Researcher: The surface our minibinder covers has a nonpolar helical patch and, beside it, a loop rich in aromatic residues. It belongs to an MBL fold metallo-hydrolase from Bacteroidota, possibly one domain of the protein.

The target sequence is: MIQRIFHPVGQGAFYSERHENHNIVYDCGTHYFNRGKKGIKNTISQSFSKDEIIDILFISHFDYDHVSLIEHLKKSVKKIRLVVMPLLCDDEKILLCNIFKALGEKALVTLVENPEEFFGAKTHIIRVKPSSGKK

The starting binder is: MSLDEILIRILEEVERGGDVDKALDKLESLLSSFDSEERRILERLLDSAKNNDYSDSQKKAFIKMIVKARRSFLEEDELEKEKKKLQ

Predicted starting complex, target first:
Amino acid sequence: MIQRIFHPVGQGAFYSERHENHNIVYDCGTHYFNRGKKGIKNTISQSFSKDEIIDILFISHFDYDHVSLIEHLKKSVKKIRLVVMPLLCDDEKILLCNIFKALGEKALVTLVENPEEFFGAKTHIIRVKPSSGKK
Amino acid sequence: MSLDEILIRILEEVERGGDVDKALDKLESLLSSFDSEERRILERLLDSAKNNDYSDSQKKAFIKMIVKARRSFLEEDELEKEKKKLQ
Repeated sequence: MIQRIFHPVGQGAFYSERHENHNIVYDCGTHYFNRGKKGIKNTISQSFSKDEIIDILFISHFDYDHVSLIEHLKKSVKKIRLVVMPLLCDDEKILLCNIFKALGEKALVTLVENPEEFFGAKTHIIRVKPSSGKK
Repeated sequence: MSLDEILIRILEEVERGGDVDKALDKLESLLSSFDSEERRILERLLDSAKNNDYSDSQKKAFIKMIVKARRSFLEEDELEKEKKKLQ
């Protein structure tokens, strides 16, 4: 049996699937910066326990409202086994990092520049080229 | 016209191919209309957009983020007001 949950984050993305043997998360973010974000952090802590493992975290893209709560998600669970994310070109990394620096989001700068550092040595990272279809 | 309506029209004009540098200048002239916490974030976004060699498409990304940030601060203020009413 698969349980599918679209978590309430306001504007943003946070979707999870609980399979019989696997927990899968697709994005984790809100567009809030301050007190609205604190309320959504509580929602994450209610959705997962510190004894749980996320088997796969998918990051669909690096917009603030899709990734802004990933650090809190990581802290709310025991482990994230695998992260699947888009392969970013240098121009995309520079733009994202400059936006996140302007927002004061040091952890998100690390996520973009060095996801292995952000997630730690026990998390495997797979980068996937965006599909352009057939050519 | 409210400040939020002005911001939305700036973004709409840019998305229709309007002058991105003029849009950034308009946003900069509006900075004094924001409170100090919101203004600090918006100043950093504007400074980054204006002081780097970005394309118009990249500058549009900063303009979009500025408008989104304003909406976020407005919604957070509304949440705070609702919590105080429940006291």

How do they meet?

Modeller: All structures and binding effects here are computational predictions, with no experimental measurements behind them. Binder L45 in helix 3 and F62 and M65 in helix 4 cover target L95, I99, A102 and L103. Farther along helix 4, binder S72, E75 and E76 hydrogen-bond to the target stretch from H31 to G36. Each step edits the binder and is compared with the parent sequence, the best design so far.

Researcher: What does R to E at position 44, in helix 3, do?

Modeller: Predicted affinity is about unchanged, so the parent sequence stays. Glutamate still rests against target A102 but cannot donate arginine's hydrogen bond to its backbone.

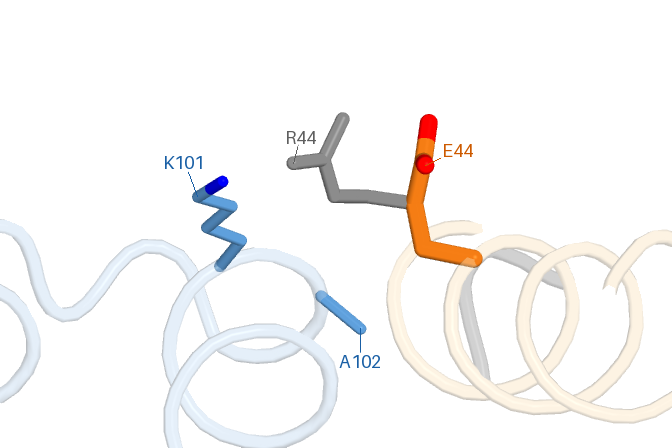
R to E at position 44, with the old side chain gray, the new one orange, and target K101 and A102 blue. Each close-up shows one of several predicted models, with close polar atoms joined by dashes; a bond that most other predictions lack is treated as absent in the text.

Researcher: What about E to G at position 37 in helix 3, with E to D at 75 and L to F at 79 in helix 4?

Modeller: They are predicted to weaken binding greatly, and no reliable pose emerges. In the parent sequence, E37 grazes target N34, E75 hydrogen-bonds to target H31, and L79 lies against target Y32. Aspartate may fall short and glycine may loosen the helix, but their effects cannot be separated.

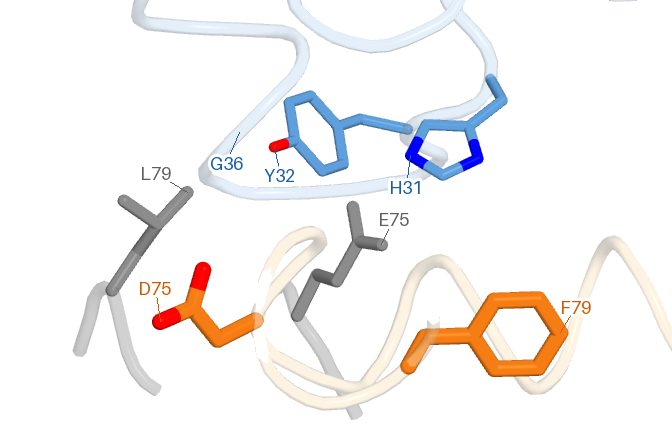
E to D at position 75 and L to F at 79, overlaid on the earlier pose, near target H31 and Y32.

Researcher: And I to T at position 41, R to K at 44 and E to F at 80, across helices 3 and 4?

Modeller: The predicted effect is neutral, and none is kept. Position 41 remains marginal, and K44 loses the backbone bond to target A102. F80 trades a salt bridge with target R35 for packing against R35 and G36, which may compensate.

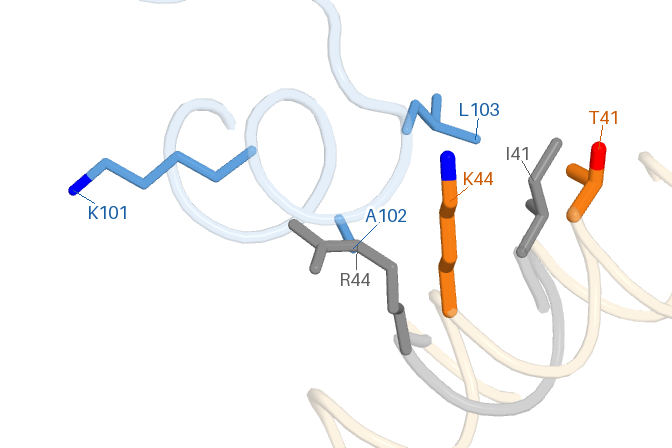
R to K at position 44 and I to T at 41, beside target K101, A102 and L103.

Researcher: Take Y to W at loop position 54, S to W at 72 and E to L at 76.

Modeller: Predicted affinity falls sharply, and the binder's placement becomes uncertain. Binder Y54 normally hydrogen-bonds to target N98, S72 to the backbone of target H31, and E76 to the target backbone from F33 to G36. Leucine's side chain cannot make such bonds, and tryptophan may crowd serine's place.

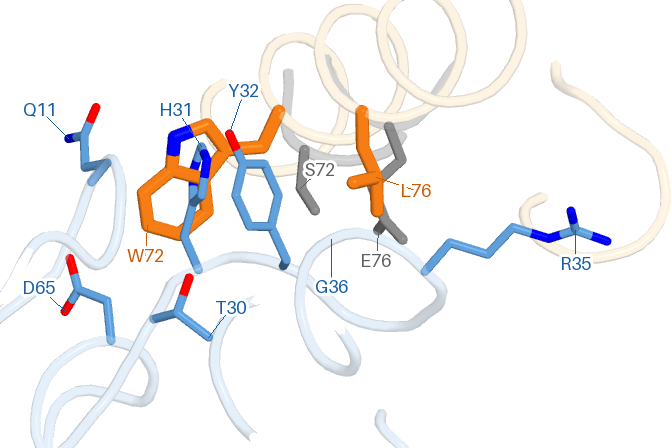
S to W at position 72 and E to L at 76, overlaid on the earlier pose, near target H31, Y32, R35 and G36.

Researcher: How does D to S at position 35, in a binder loop, fare?

Modeller: It is expected to enhance affinity and enters the parent sequence. Neither side chain touches the target steadily, so direct contacts do not explain the gain.

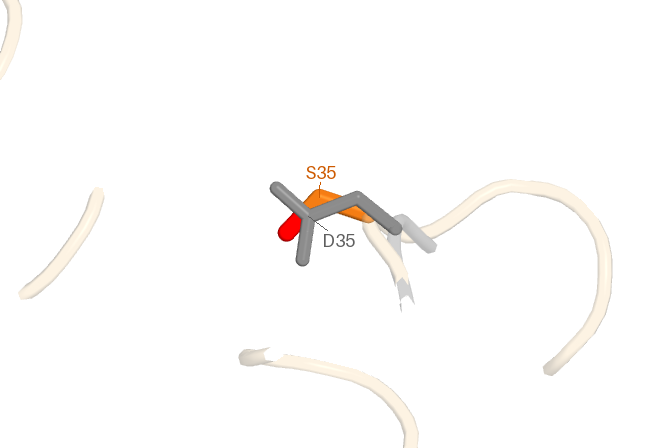
D to S at position 35, with no target residue close enough to draw.

Researcher: What follows from A to I at position 69, R to E at 70 and S to T at 72, all in helix 4?

Modeller: The predicted effect is strongly negative. I69 reaches target L103 as well as F33, while position 70 makes no steady contact. T72 adds packing against target Y32 but loses the backbone bond to H31, and binder M65 leaves target L103. The new packing may not repay those losses.

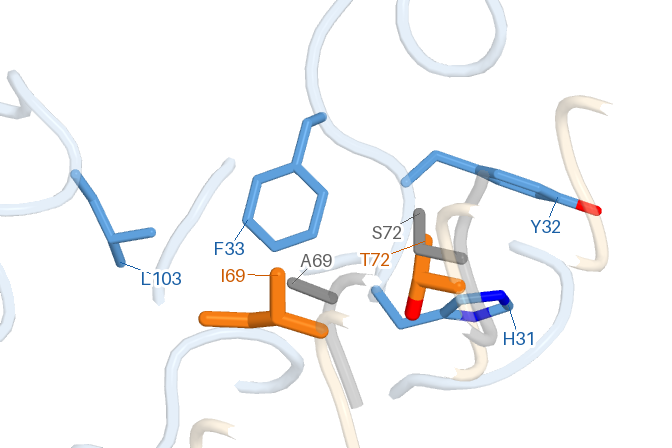
S to T at position 72 and A to I at 69, with target H31, Y32, F33 and L103.

Researcher: And E to S at position 37, Y to L at 54 and F to Y at 62?

Modeller: This step is predicted to impair binding. S37 and L54 give up hydrogen bonds to target N34 and N98, respectively. Y62 retains target L95 and I99 but leaves N98. The lost polar contacts are a plausible cause.

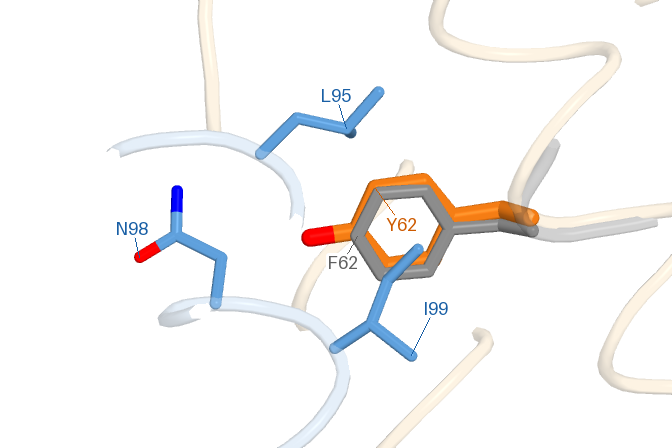
F to Y at position 62, beside target L95, N98 and I99.

Researcher: Consider E to R at position 37, E to M at 75 and L to M at 79.

Modeller: They are expected to reduce affinity greatly, leaving no dependable pose. The old residues hydrogen-bond to target N34 and H31 and lean on Y32. Methionine is a poor substitute for a carboxylate beside histidine, which may contribute.

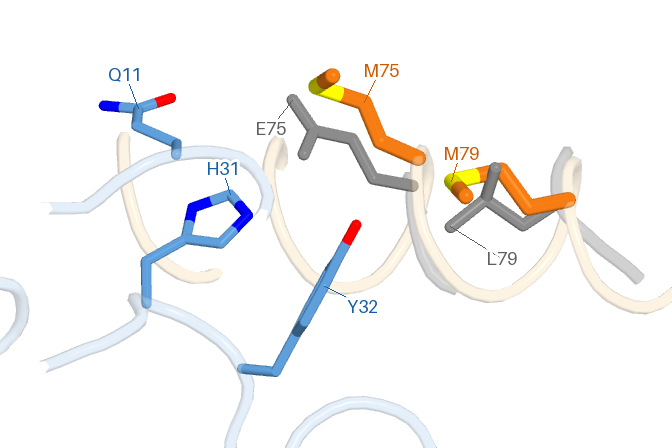
E to M at position 75 and L to M at 79, overlaid on the earlier pose, near target Q11, H31 and Y32.

Researcher: What about L to V at position 45, N to P at loop position 52 and F to G at 62?

Modeller: Predicted affinity falls steeply, and the new contacts cannot be trusted. In the parent sequence, L45 covers target A102 and L103, F62 covers target L95, N98 and I99, and N52 only brushes N98. Shrinking both nonpolar side chains probably hollows out the interface, and proline may strain the loop.

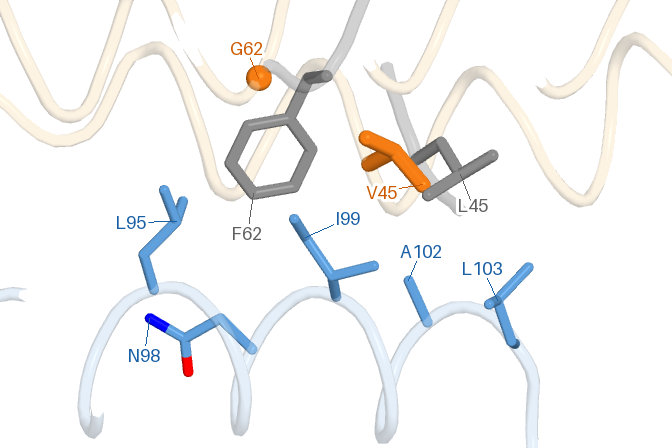
L to V at position 45 and F to G at 62, with target L95, I99, A102 and L103.

Researcher: What do S to R at position 57, K to R at 64 and A to I at 69 do in helix 4?

Modeller: They are predicted to strengthen binding, and all carry forward. R57 gains contact with target L95, binder Q58 gains hydrogen bonds to target N98 and the L95 backbone, and R64 has no steady partner. I69 offers target F33 more nonpolar surface than alanine, which may help, although it also appears in an earlier losing combination.

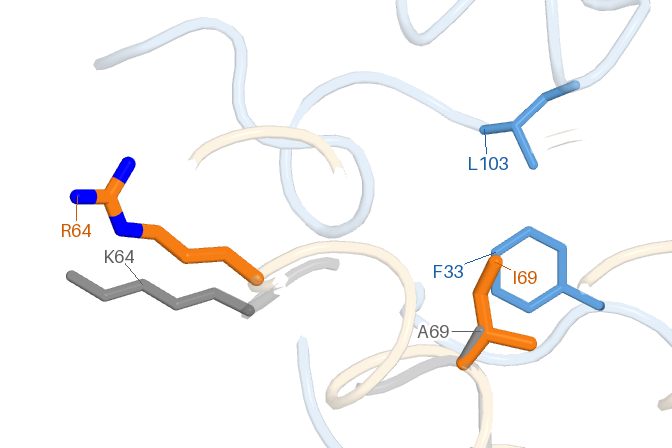
A to I at position 69 and K to R at 64, with target F33 and L103.

Researcher: And S to N at position 33 in helix 2, with M to E at 65 and K to I at 68 in helix 4?

Modeller: These are predicted to impair binding severely. Binder M65 touches target F33, Y64, I99 and L103, whereas E65 keeps only I99. I68 loses lysine's salt bridge to target D63, and position 33 stays out of steady contact. Both a charge in the nonpolar patch and the broken bridge could be costly.

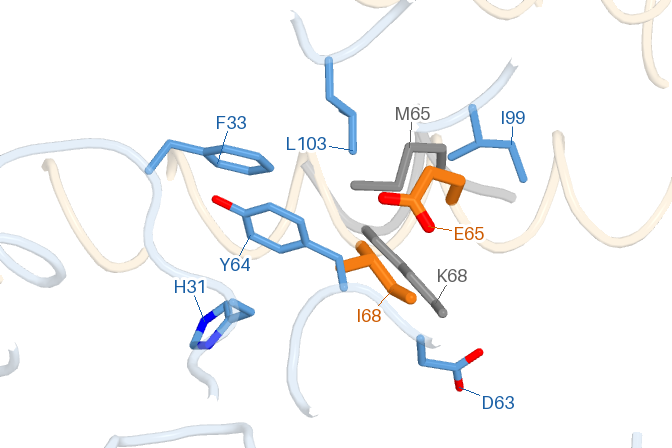
M to E at position 65 and K to I at 68, among target F33, D63, Y64, I99 and L103.

Researcher: How about L to I at position 45, Y to F at 54 and, in helix 4, A to H at 61?

Modeller: The predicted effect is negative. F54 and H61 both gain target L95, but I45 loses target L103, and binder Q58 loses its hydrogen bonds to target L95 and N98. The added packing may displace more useful contacts.

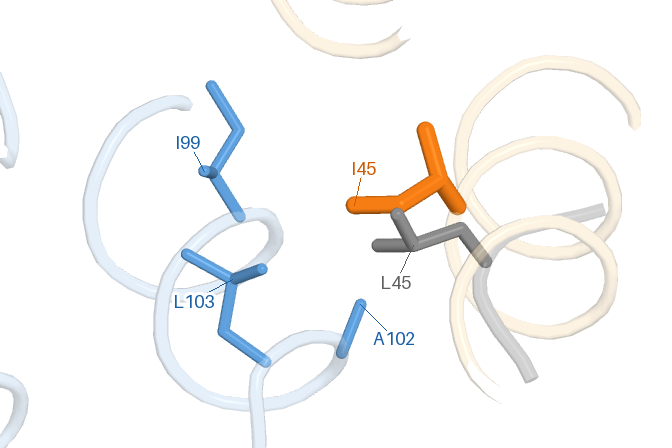
L to I at position 45, beside target I99, A102 and L103.

Researcher: Take E to K at position 37, F to Y at 62 and, near the end of helix 4, K to E at 83.

Modeller: Predicted affinity rises, and all three join the parent sequence. K37 preserves the hydrogen bond to target N34. Y62 keeps target I99 and exchanges N98 and A102 for L95. E83 forms a salt bridge with target R35, where lysine has no steady contact. That charge pairing is a plausible contributor, but no variant isolates it.

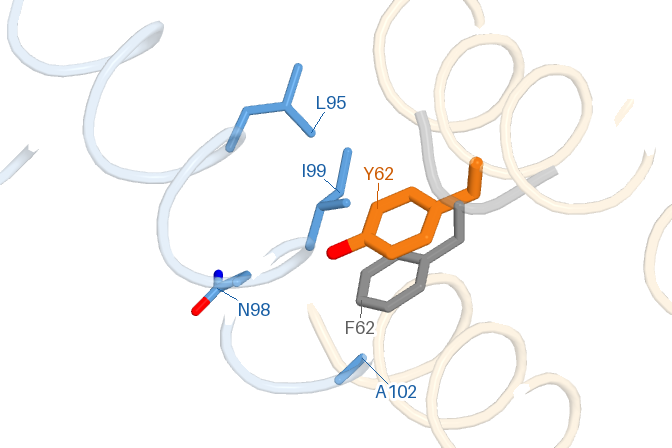
F to Y at position 62, with target L95, N98, I99 and A102.

Researcher: What does R to E at position 44 do in this parent sequence?

Modeller: Here it is expected to reduce affinity greatly. It again loses the backbone bond to target A102 while staying against that residue, and binder E76 loses its bond to the target R35 backbone. The contacts do not clearly explain why a previously neutral edit now costs so much.

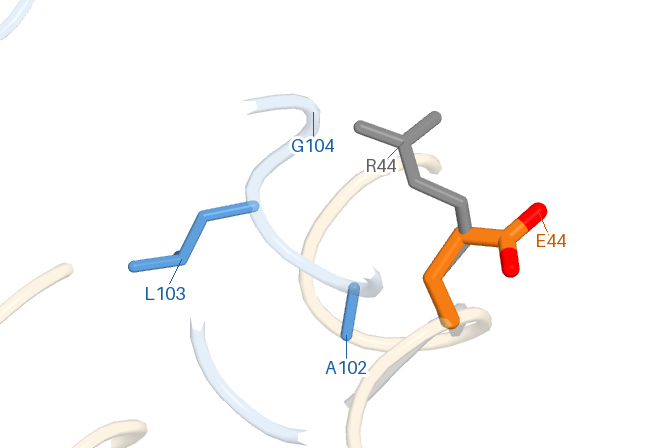
R to E at position 44, near target A102, L103 and G104.

Researcher: And S to T at position 72 alone?

Modeller: It is predicted to weaken binding. Threonine keeps the backbone bond to target H31 and adds contact with Y32. Binder E76, however, loses its backbone bonds to target R35 and G36 while gaining a bond to N34. The extra methyl group may nudge the helix out of its best fit.

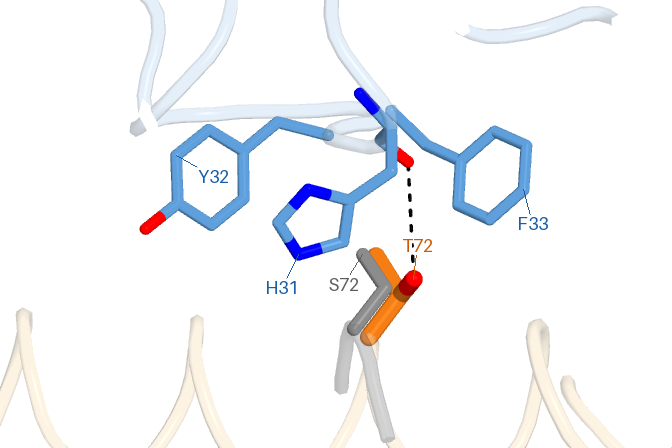
S to T at position 72, against target H31, Y32 and F33.

Researcher: What about M to K at position 65?

Modeller: Predicted affinity falls sharply. Lysine gains a salt bridge to target D63 and keeps I99, but abandons F33 and L103. Glutamate loses those contacts too, suggesting that this site needs nonpolar coverage more than either charge.

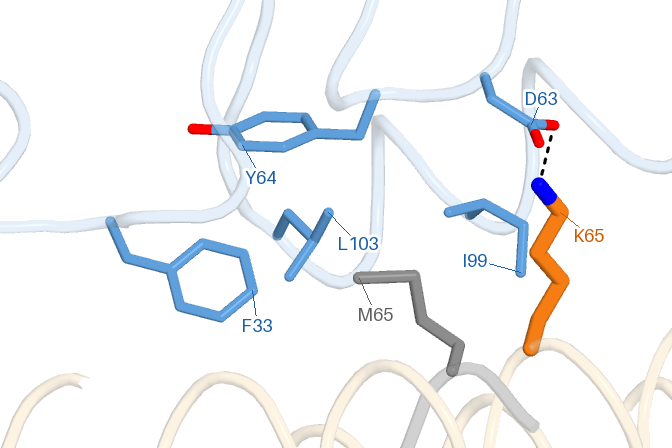
M to K at position 65, among target F33, D63, I99 and L103.

Researcher: Suppose I to V at position 41 accompanies M to K at 65 and S to T at 72.

Modeller: The predicted effect is strongly negative. V41 settles against target A102, which isoleucine only skims. K65 again trades target F33 and L103 for D63, and T72 loses the backbone bond to target H31. Valine's contact apparently cannot offset two edits that are each unfavorable alone.

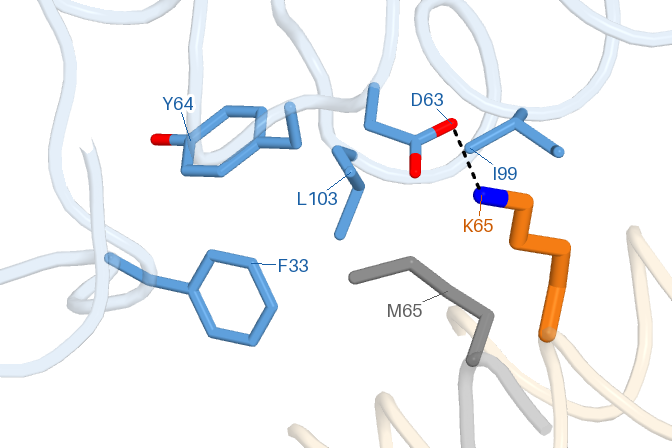
M to K at position 65, with target F33, D63, Y64, I99 and L103.

Researcher: And S to T at position 72, L to A at 74 and K to E at 81, along helix 4?

Modeller: They are predicted to weaken binding greatly. T72 gains target Y32 but loses the H31 backbone bond, and binder E76 loses its backbone bonds to target R35 and G36. Positions 74 and 81 have no steady target contact before or after, so any contribution from them is probably indirect.

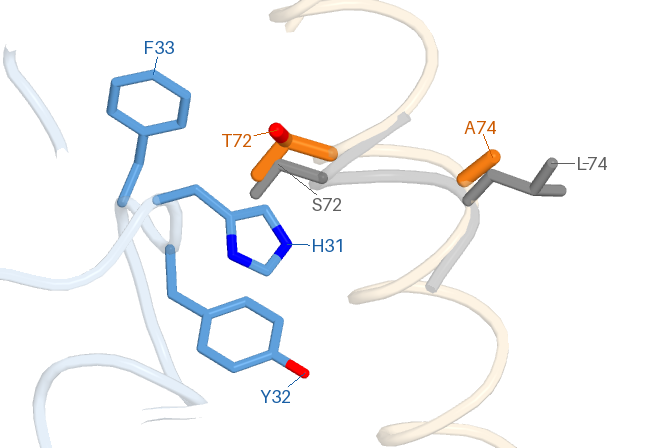
S to T at position 72 and L to A at 74, with target H31, Y32 and F33.

Researcher: Which design is best overall?

Modeller: The one combining D to S at position 35, E to K at 37, S to R at 57, F to Y at 62, K to R at 64, A to I at 69 and K to E at 83. Together these are expected to enhance affinity greatly over the start, and the interface is predicted with confidence.

Its sequence is: MSLDEILIRILEEVERGGDVDKALDKLESLLSSFSSKERRILERLLDSAKNNDYSDRQKKAYIRMIVKIRRSFLEEDELEKEEKKLQ

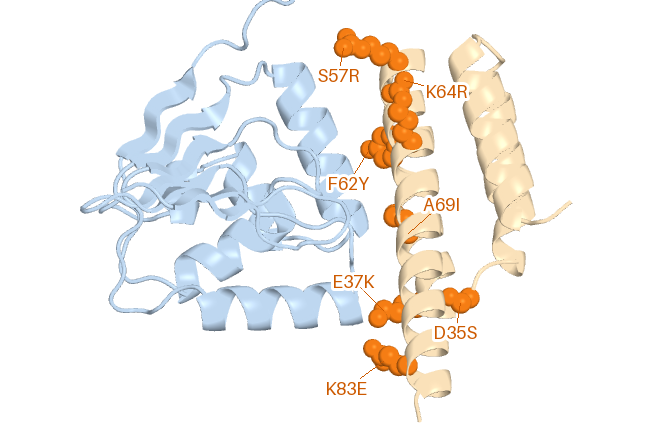
The whole final complex, with the target pale blue, the binder pale orange and side chains that differ from the start as orange spheres.

Researcher: So what does this target want from a binder?

Modeller: The predictions favor nonpolar cover over target F33, L95, I99, A102 and L103, supplied by binder L45, an aromatic ring at 62, M65 and I69. Support is clearest for methionine, since the others change only in combinations.

Along target H31 to G36, they favor a close polar fit: a small serine at binder position 72 and glutamates at 75 and 76, with L79 against target Y32. Around these regions, binder R44 bonds to the target A102 backbone, Y54 to target N98 and K37 to target N34, while acidic E83 pairs with target R35.

They argue against charge at binder position 65, even when it brings a salt bridge, and against enlarging 72. Less directly, they discourage shrinking 45 and 62 or replacing the glutamates at 75 and 76. They also favor keeping arginine at 44, where a charge reversal tolerated in one parent sequence is costly in another.